Substitutions in a minibinder against RNA polymerase subunit omega

The binder covered a largely helical surface of DNA-directed RNA polymerase subunit omega from Bacillota, where hydrophobic side chains lay beside several basic ones. All structures and binding effects described here were computed, and no binder was made or tested.

Target sequence: MGKQQPSVDQIIEEIGGSRYTLVIAAAKRARKITEGEPAMAKPLSNKPVLIALQEIADGKVKWEEPKTGIK

Starting binder, 81 residues: SNARIKEVLKEVKKIRAKVNKLIKEKEEGGEDDDSEISLSVLRVAKFIANTILEMAEHFPELISDDVVDLVRDLYEAFVLN

Predicted structure:
Amino acid sequence: MGKQQPSVDQIIEEIGGSRYTLVIAAAKRARKITEGEPAMAKPLSNKPVLIALQEIADGKVKWEEPKTGIK
Amino acid sequence: SNARIKEVLKEVKKIRAKVNKLIKEKEEGGEDDDSEISLSVLRVAKFIANTILEMAEHFPELISDDVVDLVRDLYEAFVLN
Repeated sequence: MGKQQPSVDQIIEEIGGSRYTLVIAAAKRARKITEGEPAMAKPLSNKPVLIALQEIADGKVKWEEPKTGIK
Repeated sequence: SNARIKEVLKEVKKIRAKVNKLIKEKEEGGEDDDSEISLSVLRVAKFIANTILEMAEHFPELISDDVVDLVRDLYEAFVLN
């Protein structure tokens, strides 16, 4: 019931793409922190990109494509 | 478009080189703990850098503006002092 994404998501799925999904999630999370969203990890750095990587390392970042999401 | 991808490749290679160096220093027990960047974060950064290189070379349509911004943020954090 959820197969409506013929573009980037399809490419990622076909090439075994959880690692590409992670890259895209990291990019979006770093942007959200830069824009003022609160961090989900204790900030050991002032740099939003490093905070985002810490959240990923802590297992706190989910793929957040616009919730068409999935199975 | 092609120039953007070439720039991404160039910057990510430098990010990867710096991250690999930092990983080596931490694994050898270096005394440099001025870094707030843990080994686990460095390994995530290395994974991301390697994956972006693959994207830029084989799946350039995945290199969105968000990914370009990520590369630049990583470059500033790891390569620029």

Binder helix 2 ran from target Leu50 and Leu53 to Arg19, Tyr20 and Val23. The following loop covered target Tyr20, and helix 3 met target Ala27, Lys28, Arg31, Val49 and Leu50. Each round altered the best binder so far, called the parent.

Round 1 changed glutamate 36 to leucine and phenylalanine 59, aspartate 69 and phenylalanine 78 to tyrosine, and was predicted to be neutral. Binder Tyr59 and Tyr78 preserved aromatic packing on target Tyr20 and Leu50, respectively. Binder Tyr69 settled against target Arg31, which lost its salt bridge to binder Asp73.

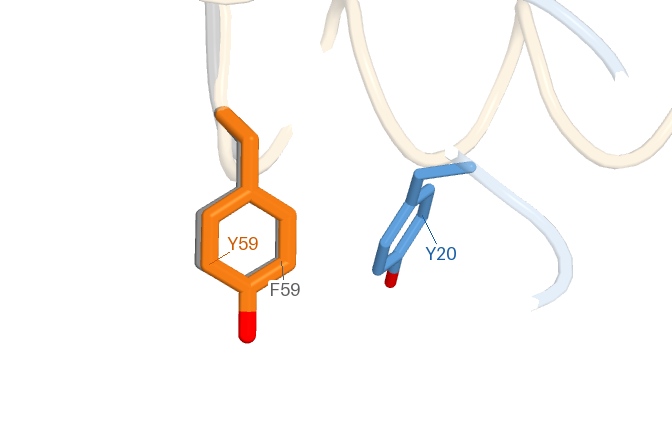
Phenylalanine 59 to tyrosine beside target Tyr20, with the old side chain gray, the new orange and the target blue. Only one of the repeated predictions is pictured each time, with dashes for its possible hydrogen bonds; the discussion ignores those that don't recur across predictions.

In round 2, phenylalanine 47 to histidine, isoleucine 52 to valine and aspartate 69 to leucine also had a neutral predicted effect. Binder His47 exchanged target Arg19 for Val8 while keeping Leu22, and the shorter binder Val52 still reached target Val23.

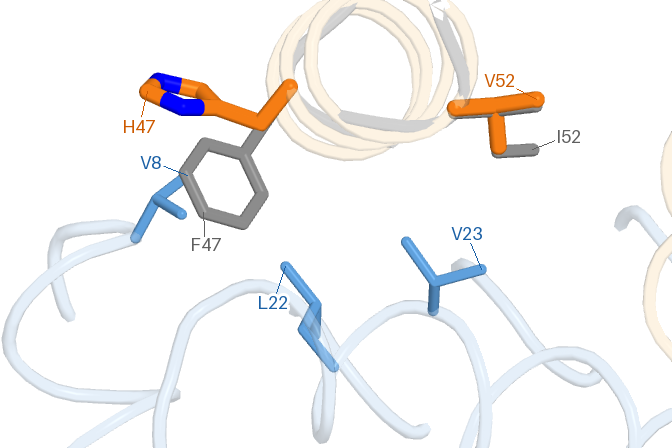
Phenylalanine 47 to histidine and isoleucine 52 to valine, with target Val8, Leu22 and Val23.

Round 3 combined serine 40 to alanine, phenylalanine 59 to proline, valine 67 to glutamate and alanine 77 to serine, a set predicted to be strongly deleterious. The binder shifted, Pro59 made no lasting contact, and Ser77 gave up packing on target Leu50. Binder Glu54 also lost its hydrogen bond to target Tyr20.

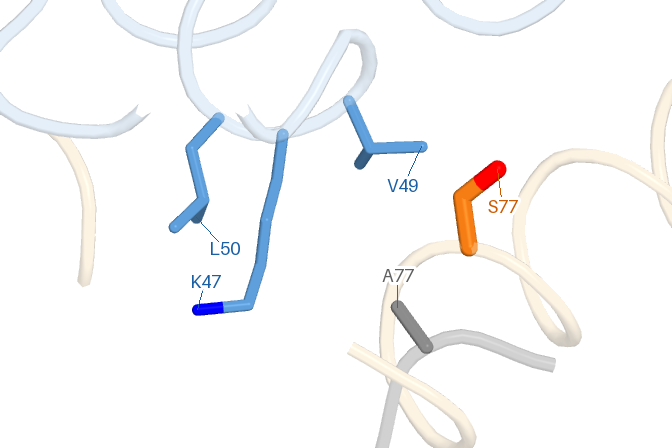
Alanine 77 to serine near target Lys47, Val49 and Leu50.

Serine 40 to arginine, phenylalanine 47 to leucine and isoleucine 52 to valine were predicted to be neutral in round 4. Binder Arg40 gained a salt bridge to target Asp58 and a hydrogen bond to the target Ala57 backbone, without evident net benefit. Both smaller hydrophobic residues kept their partners.

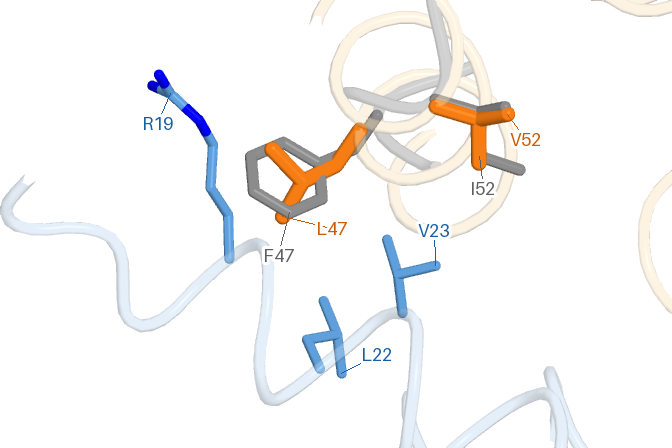
Phenylalanine 47 to leucine and isoleucine 52 to valine, with target Arg19, Leu22 and Val23.

Round 5 introduced alanine 45 to lysine, leucine 62 to phenylalanine, leucine 70 to isoleucine and phenylalanine 78 to glutamate. The predicted effect was strongly deleterious, and the binder could not be placed reliably. New charges near target Leu53 and Leu50 may have been responsible.

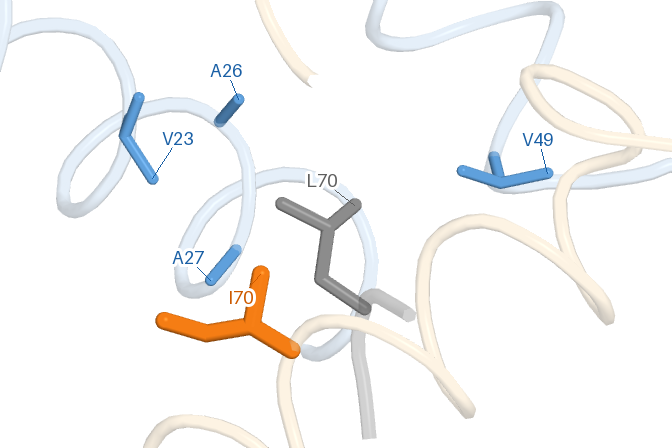
Leucine 70 to isoleucine, overlaid on the parent pose near target Ala26 and Ala27.

In round 6, serine 38 to leucine, phenylalanine 47 to histidine and leucine 70 to arginine were predicted to be severely deleterious. No dependable pose emerged. Because binder His47 had been tolerated earlier, a likelier cause was Arg70, which put a long, charged side chain where leucine had covered target Ala27.

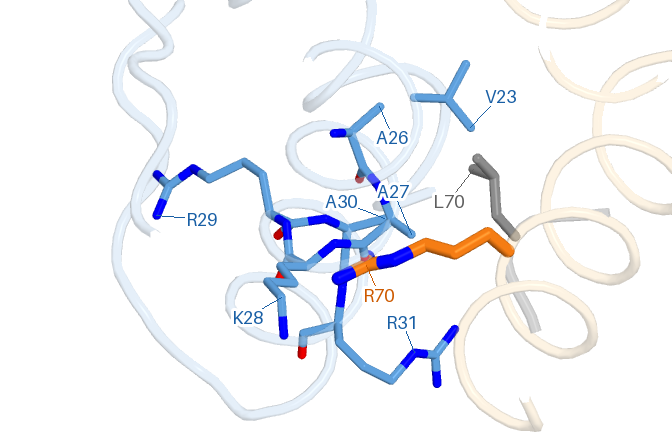
Leucine 70 to arginine, overlaid on the parent pose near target Ala27, Lys28 and Arg31.

Round 7 tried isoleucine 37 to valine, serine 40 to alanine, phenylalanine 59 to tyrosine and glutamate 61 to glycine, with a neutral prediction. Binder Val37 and Tyr59 still met target Leu50 and Tyr20, respectively, and the other two positions had only grazed the target.

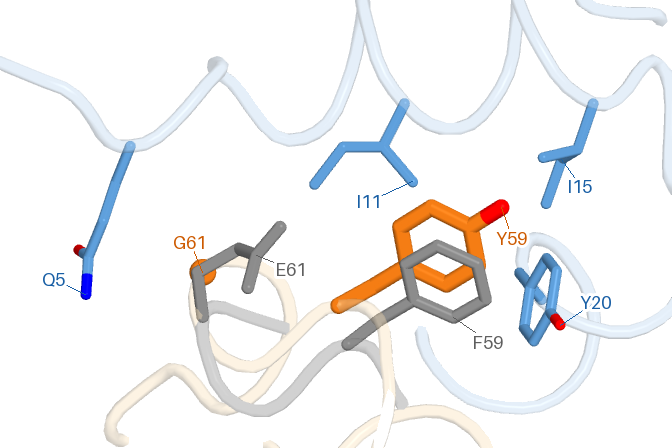
Phenylalanine 59 to tyrosine and glutamate 61 to glycine near target Ile11, Ile15 and Tyr20.

For round 8, phenylalanine 47 to isoleucine, isoleucine 48 to arginine, glutamate 54 to methionine and leucine 62 to methionine were predicted to be strongly deleterious. The pose became uncertain. Binder Arg48 probably forced a charge against target Val23, while methionine could not replace the salt bridge to target Arg19.

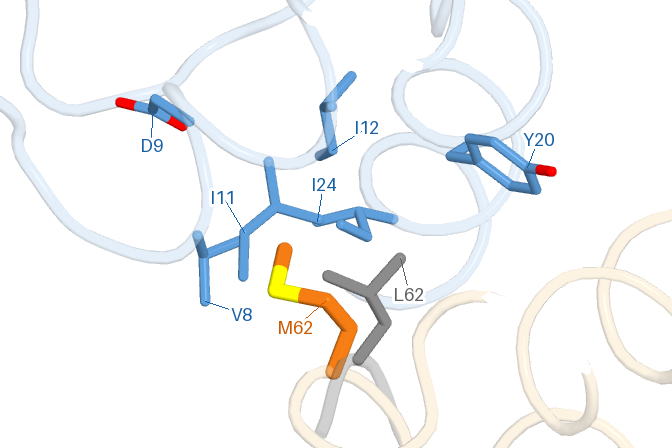
Leucine 62 to methionine, overlaid on the parent pose near target Tyr20 and Ile24.

Round 9 changed phenylalanine 59 to arginine, leucine 62 to tyrosine and aspartate 66 to alanine, leaving predicted binding about the same. Both loop residues still lay against target Tyr20, and binder Tyr62 also reached target Ile70. Added packing may have offset the loss of salt bridges to target Lys28 and Arg31.

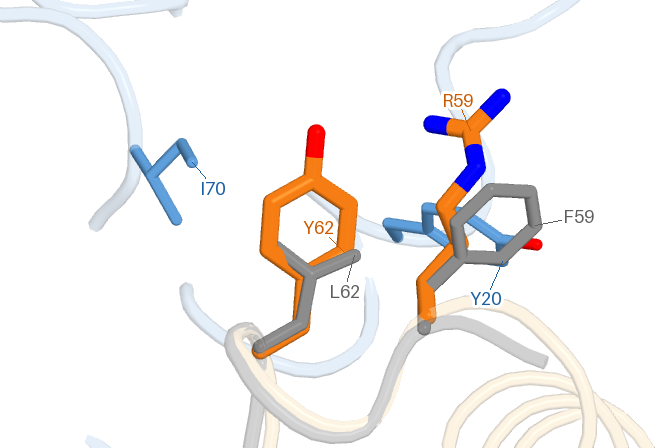
Leucine 62 to tyrosine and phenylalanine 59 to arginine, with target Tyr20 and Ile70.

In round 10, isoleucine 37 to valine, asparagine 50 to aspartate, phenylalanine 59 to tyrosine and leucine 70 to phenylalanine were predicted to be neutral. Binder Phe70 spread beyond target Ala27 to Ala26, Ala30 and Val49, suggesting room for a larger hydrophobic group over these small alanines.

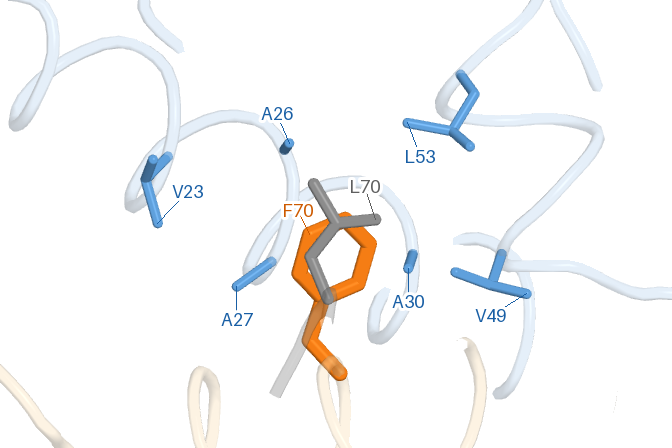
Leucine 70 to phenylalanine among target Ala26, Ala27, Ala30 and Val49.

Round 11 joined glutamate 36 to methionine, alanine 45 to methionine, isoleucine 48 to arginine and leucine 70 to glutamate, and was predicted to be severely deleterious. No reliable complex was obtained. Charges replaced the hydrophobic partners of target Val23 and Ala27, and the cost of burying them was a plausible cause.

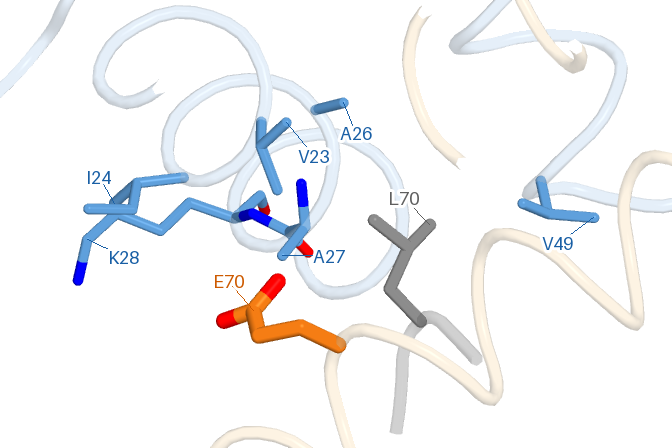
Leucine 70 to glutamate, overlaid on the parent pose near target Val23, Ala27 and Val49.

Round 12 combined valine 41 to isoleucine, phenylalanine 47 to valine, asparagine 50 to isoleucine and phenylalanine 59 to histidine. The set was predicted to be beneficial and gave the new parent. Binder Ile41 offered a larger side chain to the same target residues, Leu53 and Gln54, and binder Val47 added target Val8. Unchanged binder Glu36 gained a hydrogen bond to target Ser45 and a salt bridge to target Lys47. No single substitution could be credited.

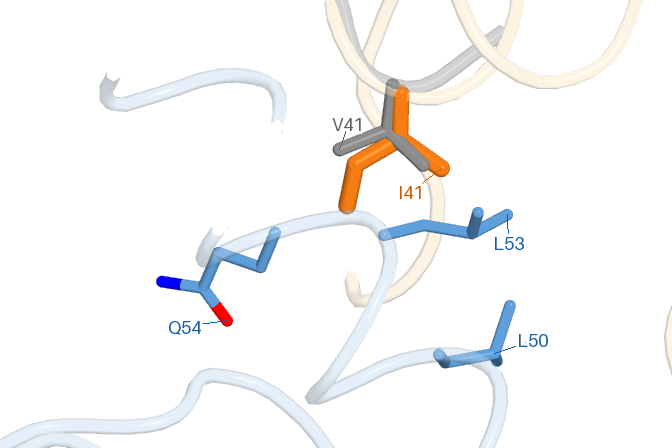
Valine 41 to isoleucine beside target Leu50, Leu53 and Gln54.

In round 13, glutamate 11 to glutamine, isoleucine 37 to alanine and serine 38 to arginine were predicted to be beneficial, and all were carried forward. The contacts did not explain the gain. Binder Gln11 made no stable contact, Ala37 no longer covered target Leu50, and binder Ala37 and Arg38 only brushed target Leu44. Binder Glu36 lost its recently acquired polar contacts.

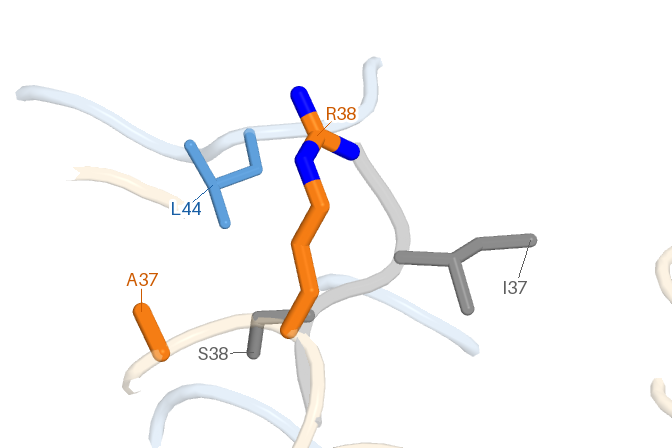
Isoleucine 37 to alanine and serine 38 to arginine near target Leu44.

Against this parent, round 14 tried glutamate 54 to tryptophan, aspartate 66 to tyrosine, valine 67 to glutamate and aspartate 73 to phenylalanine, with a neutral predicted effect. The substitutions removed salt bridges to target Arg19, Lys28 and Arg31. Binder Tyr66 perhaps compensated by lying across target Ile24, Ala27, Lys28 and Arg31.

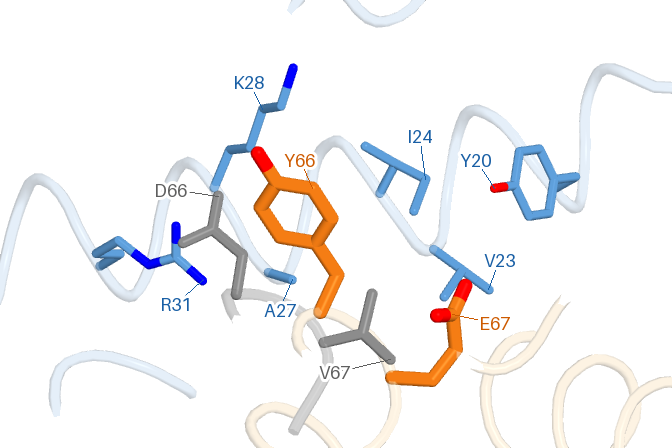
Aspartate 66 to tyrosine and valine 67 to glutamate near target Val23, Lys28 and Arg31.

Alanine 37 to isoleucine, isoleucine 52 to tyrosine, leucine 62 to valine and valine 67 to tyrosine were predicted to be strongly deleterious in round 15. Binder Tyr52 lost target Val23, and binder Val62 and His59 drew away from target Tyr20. Binder Tyr67 reached both of these target residues, but its bulk may have displaced their earlier partners.

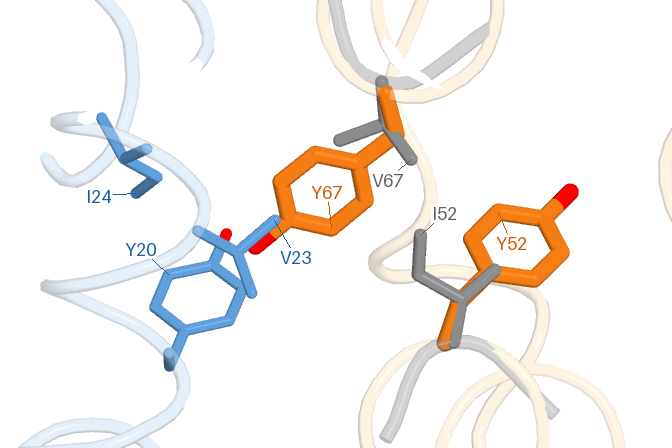
Valine 67 and isoleucine 52 to tyrosine, with target Tyr20, Val23 and Ile24.

Round 16 changed aspartate 34 to asparagine, aspartate 73 to alanine and leucine 74 to methionine, and the prediction was neutral. Binder Ala73 still contacted target Val49, suggesting that the acid was dispensable. Binder Met74 packed more loosely, while binder Phe78 gained target Leu53.

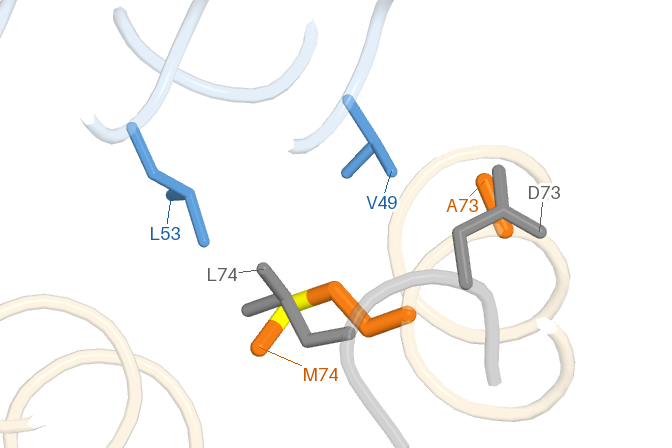
Leucine 74 to methionine and aspartate 73 to alanine near target Val49 and Leu53.

In round 17, valine 44 to glutamine accompanied changes of isoleucine 41, glutamate 54 and alanine 77 to tyrosine. Together they were predicted to be severely deleterious. Binder Tyr41 left target Leu53 and Gln54 for Leu44, and binder Gln44 lost target Ile56, suggesting that this patch suited compact aliphatic residues. The salt bridge to target Arg19 also disappeared.

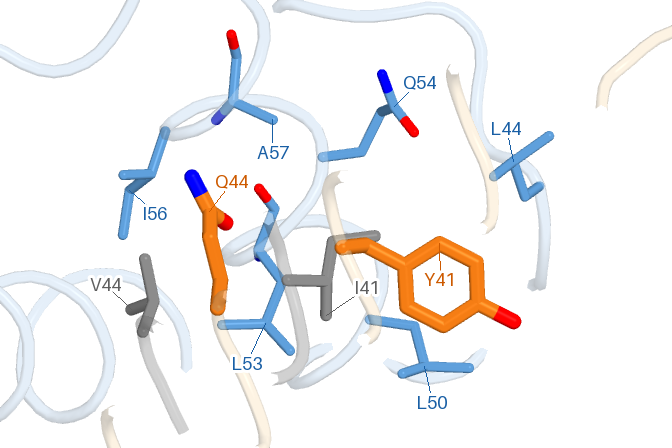
Valine 44 to glutamine and isoleucine 41 to tyrosine near target Leu44, Leu53 and Ile56.

Round 18 introduced arginine 38 to leucine, threonine 51 to tyrosine, aspartate 65 to glutamine and leucine 74 to tyrosine, and was predicted to be deleterious. Binder Tyr51 traded target Tyr20 for Leu22, and binder Ile48 lost target Val23, possibly because the new ring crowded it.

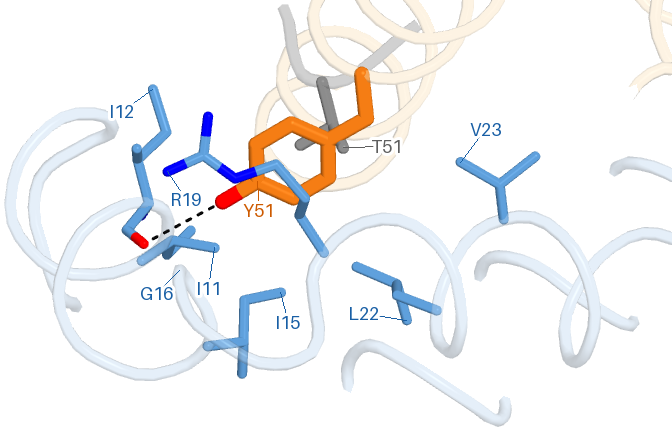
Threonine 51 to tyrosine beside target Arg19, Leu22 and Val23.

For round 19, alanine 37 to leucine, isoleucine 41 to leucine, aspartate 73 to asparagine and alanine 77 to tyrosine were predicted to be neutral. Binder Leu37 and Leu41 gained contact with target Leu50 as binder Phe78 lost it, so packing may simply have been redistributed.

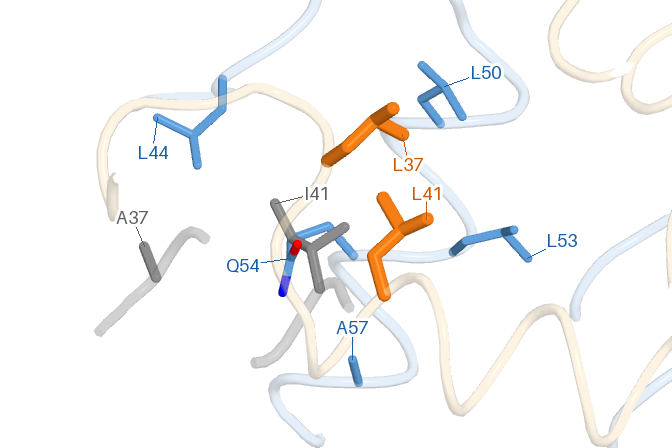
Isoleucine 41 and alanine 37 to leucine near target Leu50, Leu53 and Gln54.

The best design came from round 13 and carried the seven substitutions of rounds 12 and 13. It was predicted to bind better than the starting design, and its interface was modelled with confidence.

Final sequence: SNARIKEVLKQVKKIRAKVNKLIKEKEEGGEDDDSEARLSILRVAKVIAITILEMAEHHPELISDDVVDLVRDLYEAFVLN

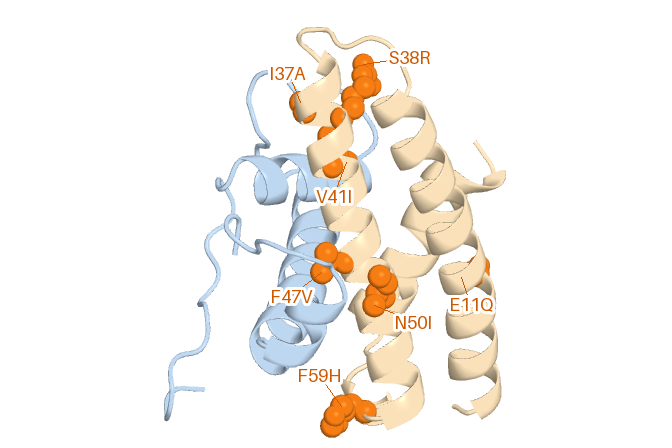
The final complex, with the target pale blue, the binder pale orange and substituted side chains as orange spheres.

Overall, the predictions favored compact, mostly hydrophobic side chains along binder helix 2: Ile41 on target Leu53, Val44 on target Ile56 and Ala57, and binder Ile48, Thr51, Ile52 and Met55 around target Val23. Binder Leu62 and His59 covered target Tyr20, although position 59 also accepted phenylalanine, tyrosine and arginine. On helix 3, the predictions favored leucine or phenylalanine at position 70 over target Ala27, with binder Leu74, Ala77 and Phe78 against target Val49 and Leu50. Acids at binder positions 54, 66 and 69 complemented the target's basic residues, but individual salt bridges appeared replaceable.

The predictions argued against charge at binder positions 48 and 70, tyrosine at 41, 51 or 52, glutamine at 44 and proline at 59. Each occurred alongside other substitutions, so these cautions remained inferences.